Q: The target is a type II toxin-antitoxin mRNA interferase toxin of the RelE/StbE family from Bdellovibrionales, possibly just one domain of it.

Target sequence: MTQIRNTKKCKKRFKKDIERGLFSREDLIVLKLWAKEMEEFGPKYIEDSYEWRDHALERQWQGYRASCFSTSGRIIYKIIDEKTVEICEVERITPDHDYKK

Starting antibody Fv: VH: DVQLQESGPSLVKPSQTLSLTCSVTGDPVLSPHWSWIRKFPGNRLEYMGYVTLDGRTRYNPSLKSRISITRDTSKNQYYLDLNSVTTEDTATYYCANHILEYWGQGTLVTVSA VL: DIVLTQSPATLSVTPGNSVSLSCRASQSVDSFLHWYQQKSHESPRLLIKAASRRDSGIPSRFSGSGSGTDFTLSINSVETEDFGMYFCQQFKSSIHTFGGGTKLEIK

Modelled complex:
Amino acid sequence: MTQIRNTKKCKKRFKKDIERGLFSREDLIVLKLWAKEMEEFGPKYIEDSYEWRDHALERQWQGYRASCFSTSGRIIYKIIDEKTVEICEVERITPDHDYKK
Amino acid sequence: DVQLQESGPSLVKPSQTLSLTCSVTGDPVLSPHWSWIRKFPGNRLEYMGYVTLDGRTRYNPSLKSRISITRDTSKNQYYLDLNSVTTEDTATYYCANHILEYWGQGTLVTVSA
Amino acid sequence: DIVLTQSPATLSVTPGNSVSLSCRASQSVDSFLHWYQQKSHESPRLLIKAASRRDSGIPSRFSGSGSGTDFTLSINSVETEDFGMYFCQQFKSSIHTFGGGTKLEIK
Repeated sequence: MTQIRNTKKCKKRFKKDIERGLFSREDLIVLKLWAKEMEEFGPKYIEDSYEWRDHALERQWQGYRASCFSTSGRIIYKIIDEKTVEICEVERITPDHDYKK
Repeated sequence: DVQLQESGPSLVKPSQTLSLTCSVTGDPVLSPHWSWIRKFPGNRLEYMGYVTLDGRTRYNPSLKSRISITRDTSKNQYYLDLNSVTTEDTATYYCANHILEYWGQGTLVTVSA
Repeated sequence: DIVLTQSPATLSVTPGNSVSLSCRASQSVDSFLHWYQQKSHESPRLLIKAASRRDSGIPSRFSGSGSGTDFTLSINSVETEDFGMYFCQQFKSSIHTFGGGTKLEIK
């Protein structure tokens, strides 16, 4: 099983975006399902899943991956290995593609 | 608890369209996608395809574009249309969530003249 | 398509004895394989998730093992309520496939 960890920056930004109404109820439910699947089945399942459209990022995001929770919404994370525990560290949850380059 | 219930006609004539509804209730009611599966006489199971929350679909190639899966998220309902049915489409039809954890009770559809 | 081959097709057992059911995949599915029980006139019941994890409420006499292409469902001390069909199902591909099933019946 994989442990999910959010960075301080991710937590702060996500909370602010929720307060601003930038996520639909549907978005939040899908994000919860993504987290459940990442914890239960791990990053290889997410990476291989057609529905998440999971893909590696490039340039300033080298080493990170993105999953799609809506048409425009992305979860940006990296996998920290591991020994006895595999960590999914979530760096950004963005509703609109708009992540800093 | 999540509850799924299939509904629709139990008898369909050859060449017609088989149309079924899956109603999802309970908590949680959403999944990344919802699936249709059928079980033929003789206990063979076939995964038919799915529709995502945002309306994207993917179908088993064996169904050759005869299949359409749609949804109405405001009603938490998911629909199966199977066109140009033959007696070989006689089966029990199930809806389920995307990793097949929760299944409906199933509905037998007989295709007969 | 990922083909799942279950063996044996039928397994006769006296209650109290233990059994193992085999599922072999035509290519690796990692650990993304479920086991189901289906009794007459019922929907499939999820037993084992992701090769080895019992679903909630499943008795401890059921266990799963394997990864890649070879998977086993074990039932220790079979009870009369355990008779019925058992299916494996891969979820590595978004177009899932099922094994042909093993019928567990009283000897």

With each chain numbered sequentially, how does this design sit?

A: All structures and binding outcomes here are computed predictions, not assay measurements. The antibody covers a mostly helical surface. Light F32, A50 and F91 and heavy I99 gather around target F41 and Y45. Nearby, light K49 and R53 form salt bridges with target E40, light D30 with target K44, and light K92 with target D48. Heavy L30 and P32 rest on target I29 and L33, while heavy H33 and Y50 meet target E51. This design is the initial reference for comparison.

Q: What does light F32D, in CDR-L1, do?

A: It is expected to hurt badly. The phenylalanine lies against target K44 and Y45, and with aspartate the antibody has no reliable placement. A short, charged side chain probably cannot replace that broad nonpolar surface.

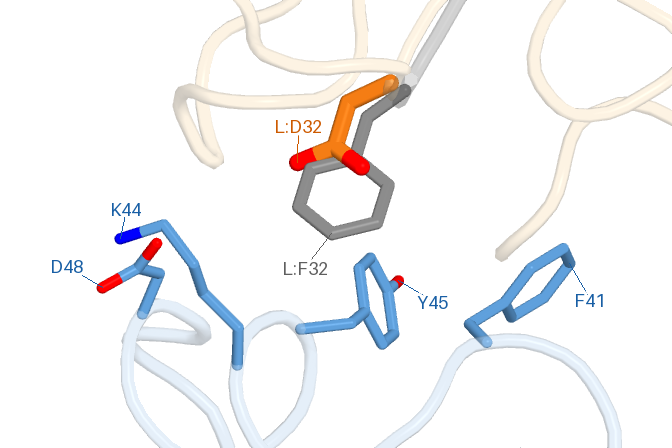
Light F32D is overlaid on the earlier pose near target F41, K44, Y45 and D48, with the old side chain gray, the new one orange and target residues blue. Here and below, any dashes link polar atoms that lie close in one sampled model; the description keeps to bonds found in a majority of the models.

Q: And heavy W34L, in CDR-H1?

A: This change is expected to help and enters the reference. Neither residue consistently touches the target, but heavy P28 and P32 gain contact with target I29, and heavy V29 with target K32. Heavy H33 stops packing against target E51, and heavy H98 loses its hydrogen bond to target E37. The smaller side chain may let the loop settle differently.

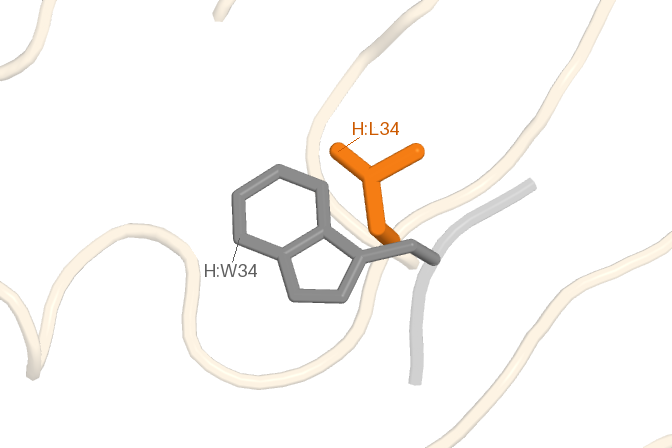
Heavy W34L is shown with no target residue close enough to draw.

Q: How does heavy T52H with light F32M fare?

A: The pair is expected to hurt. Heavy 52, in CDR-H2, only grazes target E51 either way, and methionine keeps the light-chain contacts with target K44 and Y45. A flat ring may fit there better, but neither change can be blamed separately.

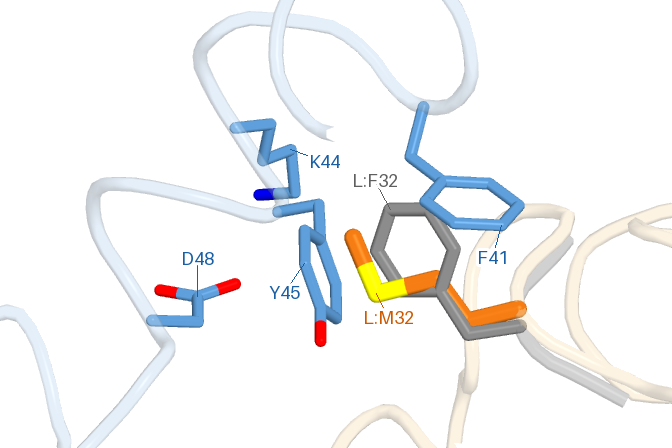
Light F32M is shown with target F41, K44, Y45 and D48.

Q: What about heavy R56K, in CDR-H2?

A: Little difference is expected, so the reference stands. Arginine donates a hydrogen bond to the backbone of target E51 but sits near the like-charged target R53. Lysine only brushes target R53 and T71, and light R53 loses its salt bridge to target E40. Reduced repulsion might offset those losses.

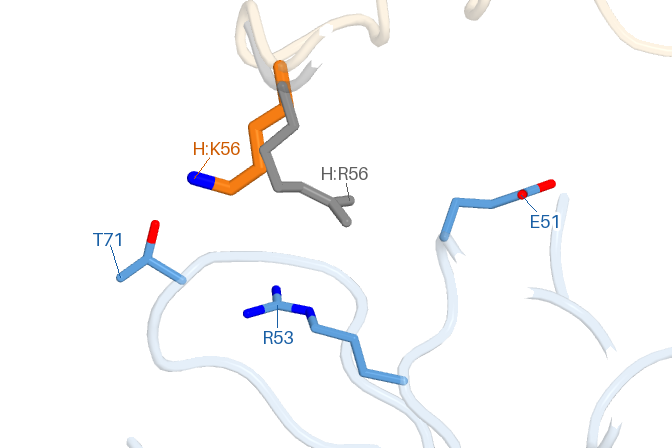
Heavy R56K is shown with target E51, R53 and T71.

Q: Suppose heavy P28I is combined with light F91I, in CDR-L3?

A: Together they are expected to hurt. Heavy 28 still meets target I29, light 91 still meets target F41 and Y45, and light R53 adds contact with target M1. These contacts do not explain the setback.

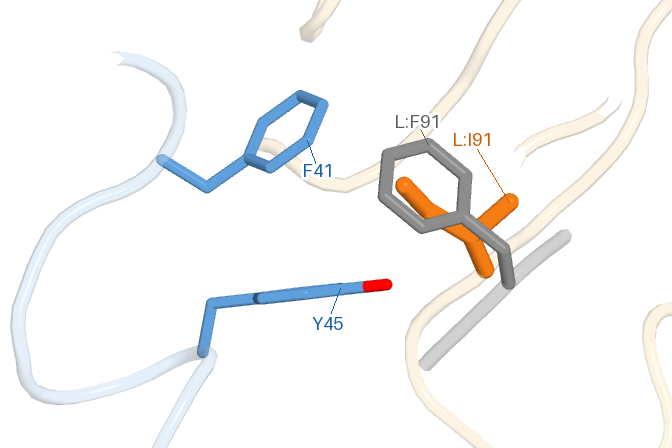
Light F91I is shown with target F41 and Y45.

Q: What comes of heavy R58S, in CDR-H2?

A: It is expected neither to help nor to hurt, and is left out. Serine gives up arginine's packing against target Y50. Meanwhile heavy H98 touches target L33 and regains its hydrogen bond to target E37, perhaps compensating.

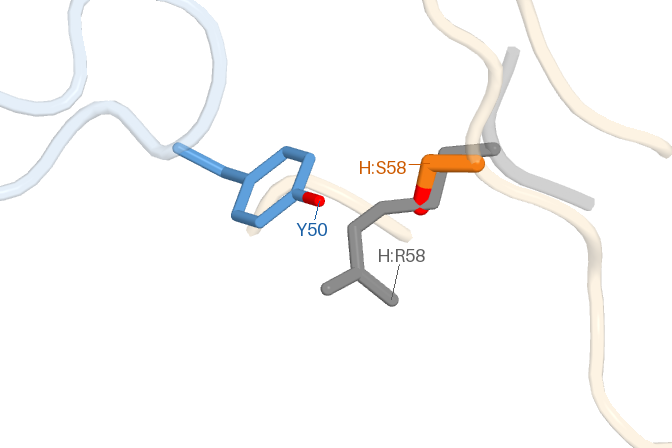
Heavy R58S is shown with target Y50.

Q: And light F91I by itself?

A: Alone, it is also expected to hurt. Phenylalanine reaches both target F41 and Y45, whereas isoleucine here keeps only Y45. A branched side chain seems a poor substitute for the ring against these aromatics.

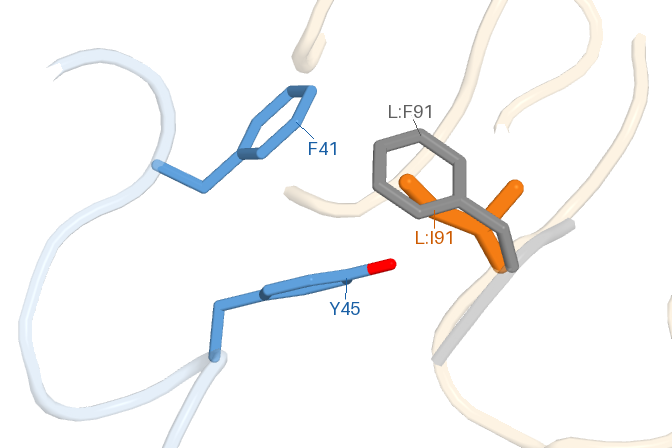
Light F91I is shown with target F41 and Y45.

Q: What happens with light F91V?

A: Valine is expected to hurt severely. The ring that meets target F41 and Y45 is gone, and no dependable pose emerges. Hydrophobic character alone appears insufficient here.

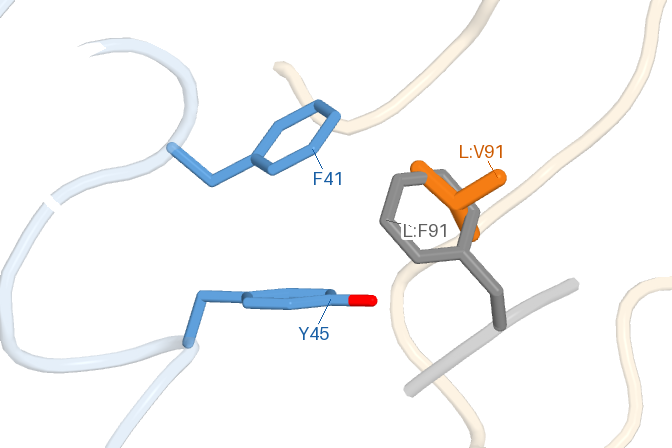
Light F91V is shown with target F41 and Y45.

Q: How about heavy P32A/I99Q, in CDR-H1 and CDR-H3?

A: These are expected to help, and both join W34L in the reference. Glutamine keeps isoleucine's packing against target F41 and adds a hydrogen bond to target Y45, plausibly suiting a spot that mixes rings with polar groups. Alanine largely withdraws from target I29 and L33, but heavy V29, L30 and H33 gain contacts with target L33, K36 and W52, respectively. The credit belongs to the pair.

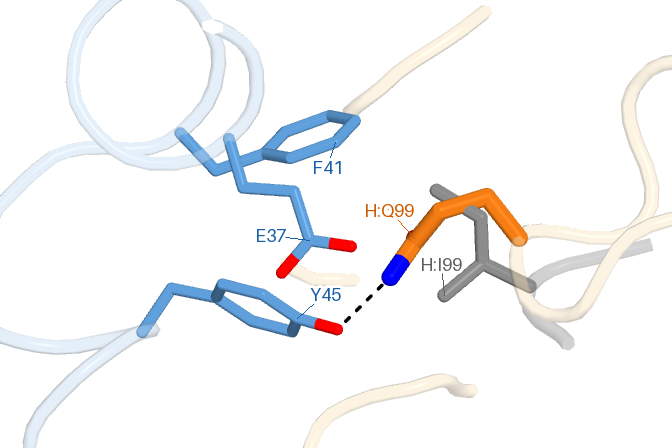
Heavy I99Q is shown with target E37, F41 and Y45.

Q: What of heavy R56K with light F91E?

A: This mutant is expected to hurt greatly. Glutamate contacts and hydrogen-bonds to target Y45 but loses target F41, while heavy Q99 loses its own bond to that tyrosine. Lysine drops the backbone bond to target E51 and remains near target R53. Among other shifts, light R53 loses its salt bridge to target E40. Since heavy R56K is neutral on an earlier reference, a charge beside the aromatics is the likelier culprit, though it is not tested alone.

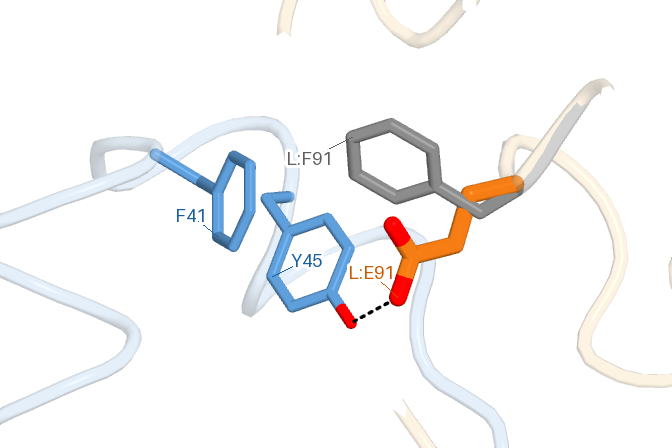
Light F91E is shown with target F41 and Y45.

Q: Does heavy R58S behave differently on this reference?

A: Again, no real effect is expected, and arginine stays. Its packing against target Y50 disappears, while light S94 gains hydrogen bonds to target E51 and the backbone of target Y50, possibly balancing the loss.

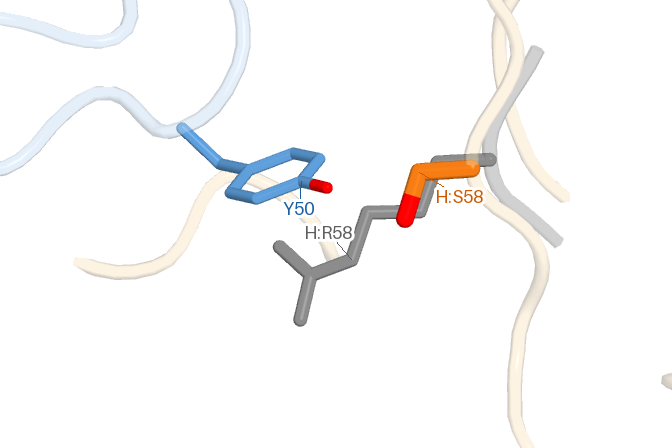
Heavy R58S is shown with target Y50.

Q: And heavy R58Y?

A: Tyrosine is expected to help, so this mutant becomes the reference. It keeps contact with target Y50 and extends to target E51, which also gains a hydrogen bond from heavy Y50 and packing from heavy T52, though it loses a bond from heavy H98. Light S93 now hydrogen-bonds to target Y50. The broad ring probably fills this patch better than arginine or serine.

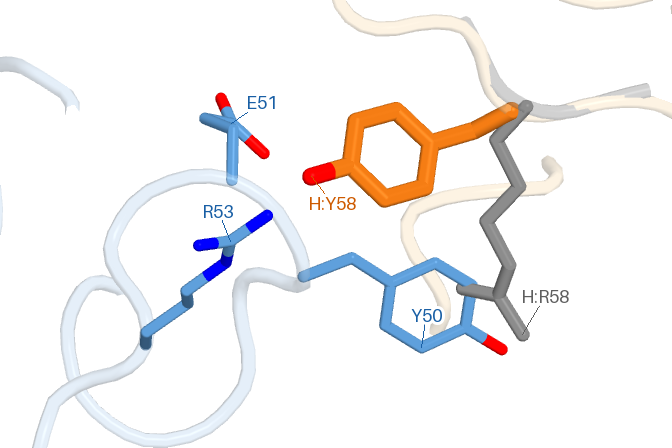
Heavy R58Y is shown with target Y50, E51 and R53.

Q: What does heavy L30Y/H98R bring?

A: The expected result is a draw, and neither change is kept. Tyrosine rests on target K36 as leucine does. Arginine forms a salt bridge with target E51, which histidine hardly reaches. However, heavy T52 leaves target E51, and the hydrogen bonds from heavy Q99 to target E37 and light S93 to target Y50 vanish, so gains and losses may cancel.

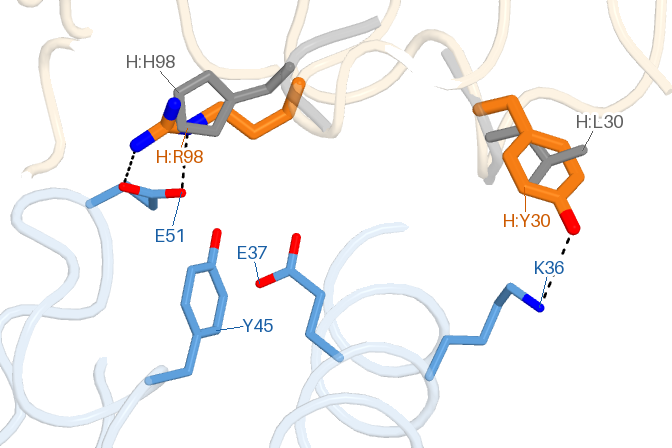
Heavy L30Y/H98R is shown with target K36, E37, Y45 and E51.

Q: How does light F91S turn out?

A: It is expected to make little difference, so phenylalanine stays. Serine loses target F41 and scarcely touches target Y45, and the contacts do not explain why that is tolerated. The improved reference may depend less on this ring, or a small neutral side chain may intrude less than a branched or charged one.

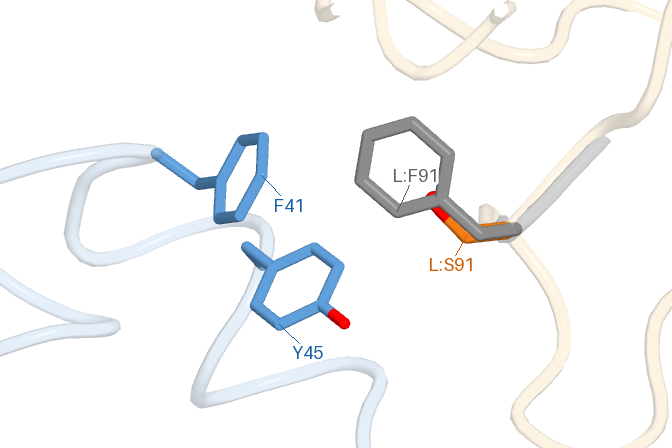
Light F91S is shown with target F41 and Y45.

Q: What about light R53K, in CDR-L2?

A: No appreciable change is expected, and the reference holds. Arginine makes a salt bridge and a backbone hydrogen bond with target E40, whereas lysine just skims target M1 and E40. Those bonds seem dispensable, perhaps because light K49 also pairs with that glutamate.

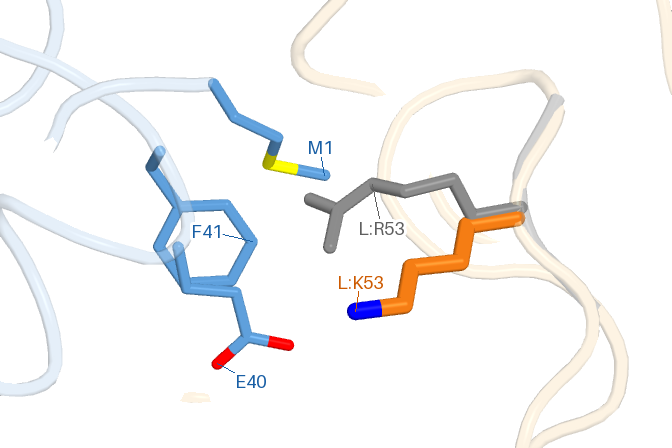
Light R53K is shown with target M1, E40 and F41.

Q: And heavy Y50F, in CDR-H2?

A: This is expected to be neutral and is not adopted. The ring still lies against target E51, but the hydroxyl's hydrogen bond is gone, and heavy H33 and T52 stop packing there. Light S94 gains a bond to that glutamate, possibly standing in for the hydroxyl.

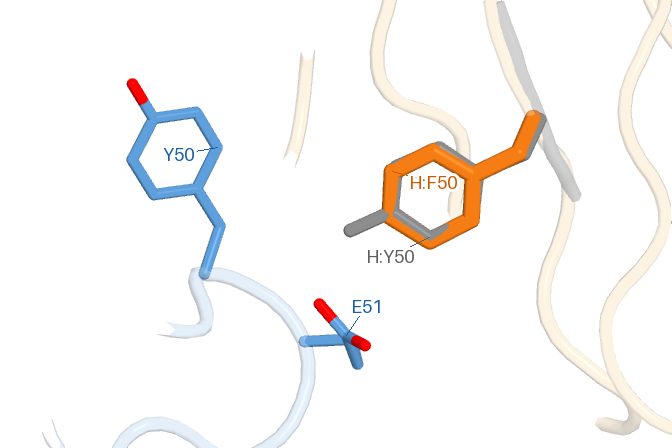
Heavy Y50F is shown with target Y50 and E51.

Q: Which design is best overall?

A: The one with heavy P32A/W34L/R58Y/I99Q and the original light chain. It is predicted to bind far better than the start, with a confidently modelled interface.

Its sequence: VH: DVQLQESGPSLVKPSQTLSLTCSVTGDPVLSAHLSWIRKFPGNRLEYMGYVTLDGRTYYNPSLKSRISITRDTSKNQYYLDLNSVTTEDTATYYCANHQLEYWGQGTLVTVSA VL: DIVLTQSPATLSVTPGNSVSLSCRASQSVDSFLHWYQQKSHESPRLLIKAASRRDSGIPSRFSGSGSGTDFTLSINSVETEDFGMYFCQQFKSSIHTFGGGTKLEIK

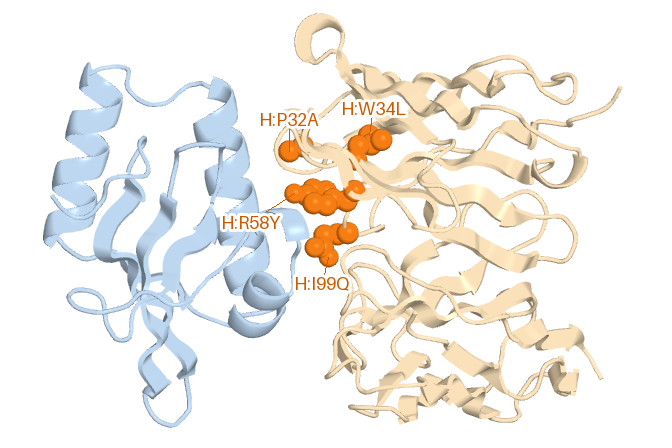
The whole final complex shows the target in pale blue, the binder in pale orange and the side chains that differ from the start as orange spheres.

Q: What does this target want from a binder?

A: The predictions favor close packing around target F41, K44 and Y45, with phenylalanine at light 32 and 91. Avoid aspartate at light 32 and isoleucine or valine at light 91. Glutamate at light 91 is suspect, although serine is tolerated in the best design. Glutamine at heavy 99, favored together with alanine at heavy 32, packs against target F41 while hydrogen-bonding to target E37 and Y45.

Around target Y50 and E51, the predictions favor tyrosine at heavy 58, with either tyrosine or phenylalanine at heavy 50. Nonpolar heavy P28, V29, L30 and L53 cover the target helix from E26 to K36, and leucine is preferred to tryptophan at heavy 34, apparently through an indirect effect.

Light K49, D30 and K92 supply opposite charges to target E40, K44 and D48, though their importance is untested. Elsewhere, losing the bonds of light R53 or heavy R56 costs little, and a mutant with an added salt bridge at heavy 98 gains nothing overall. The predictions favor a well-fitted surface over simply adding charged pairs.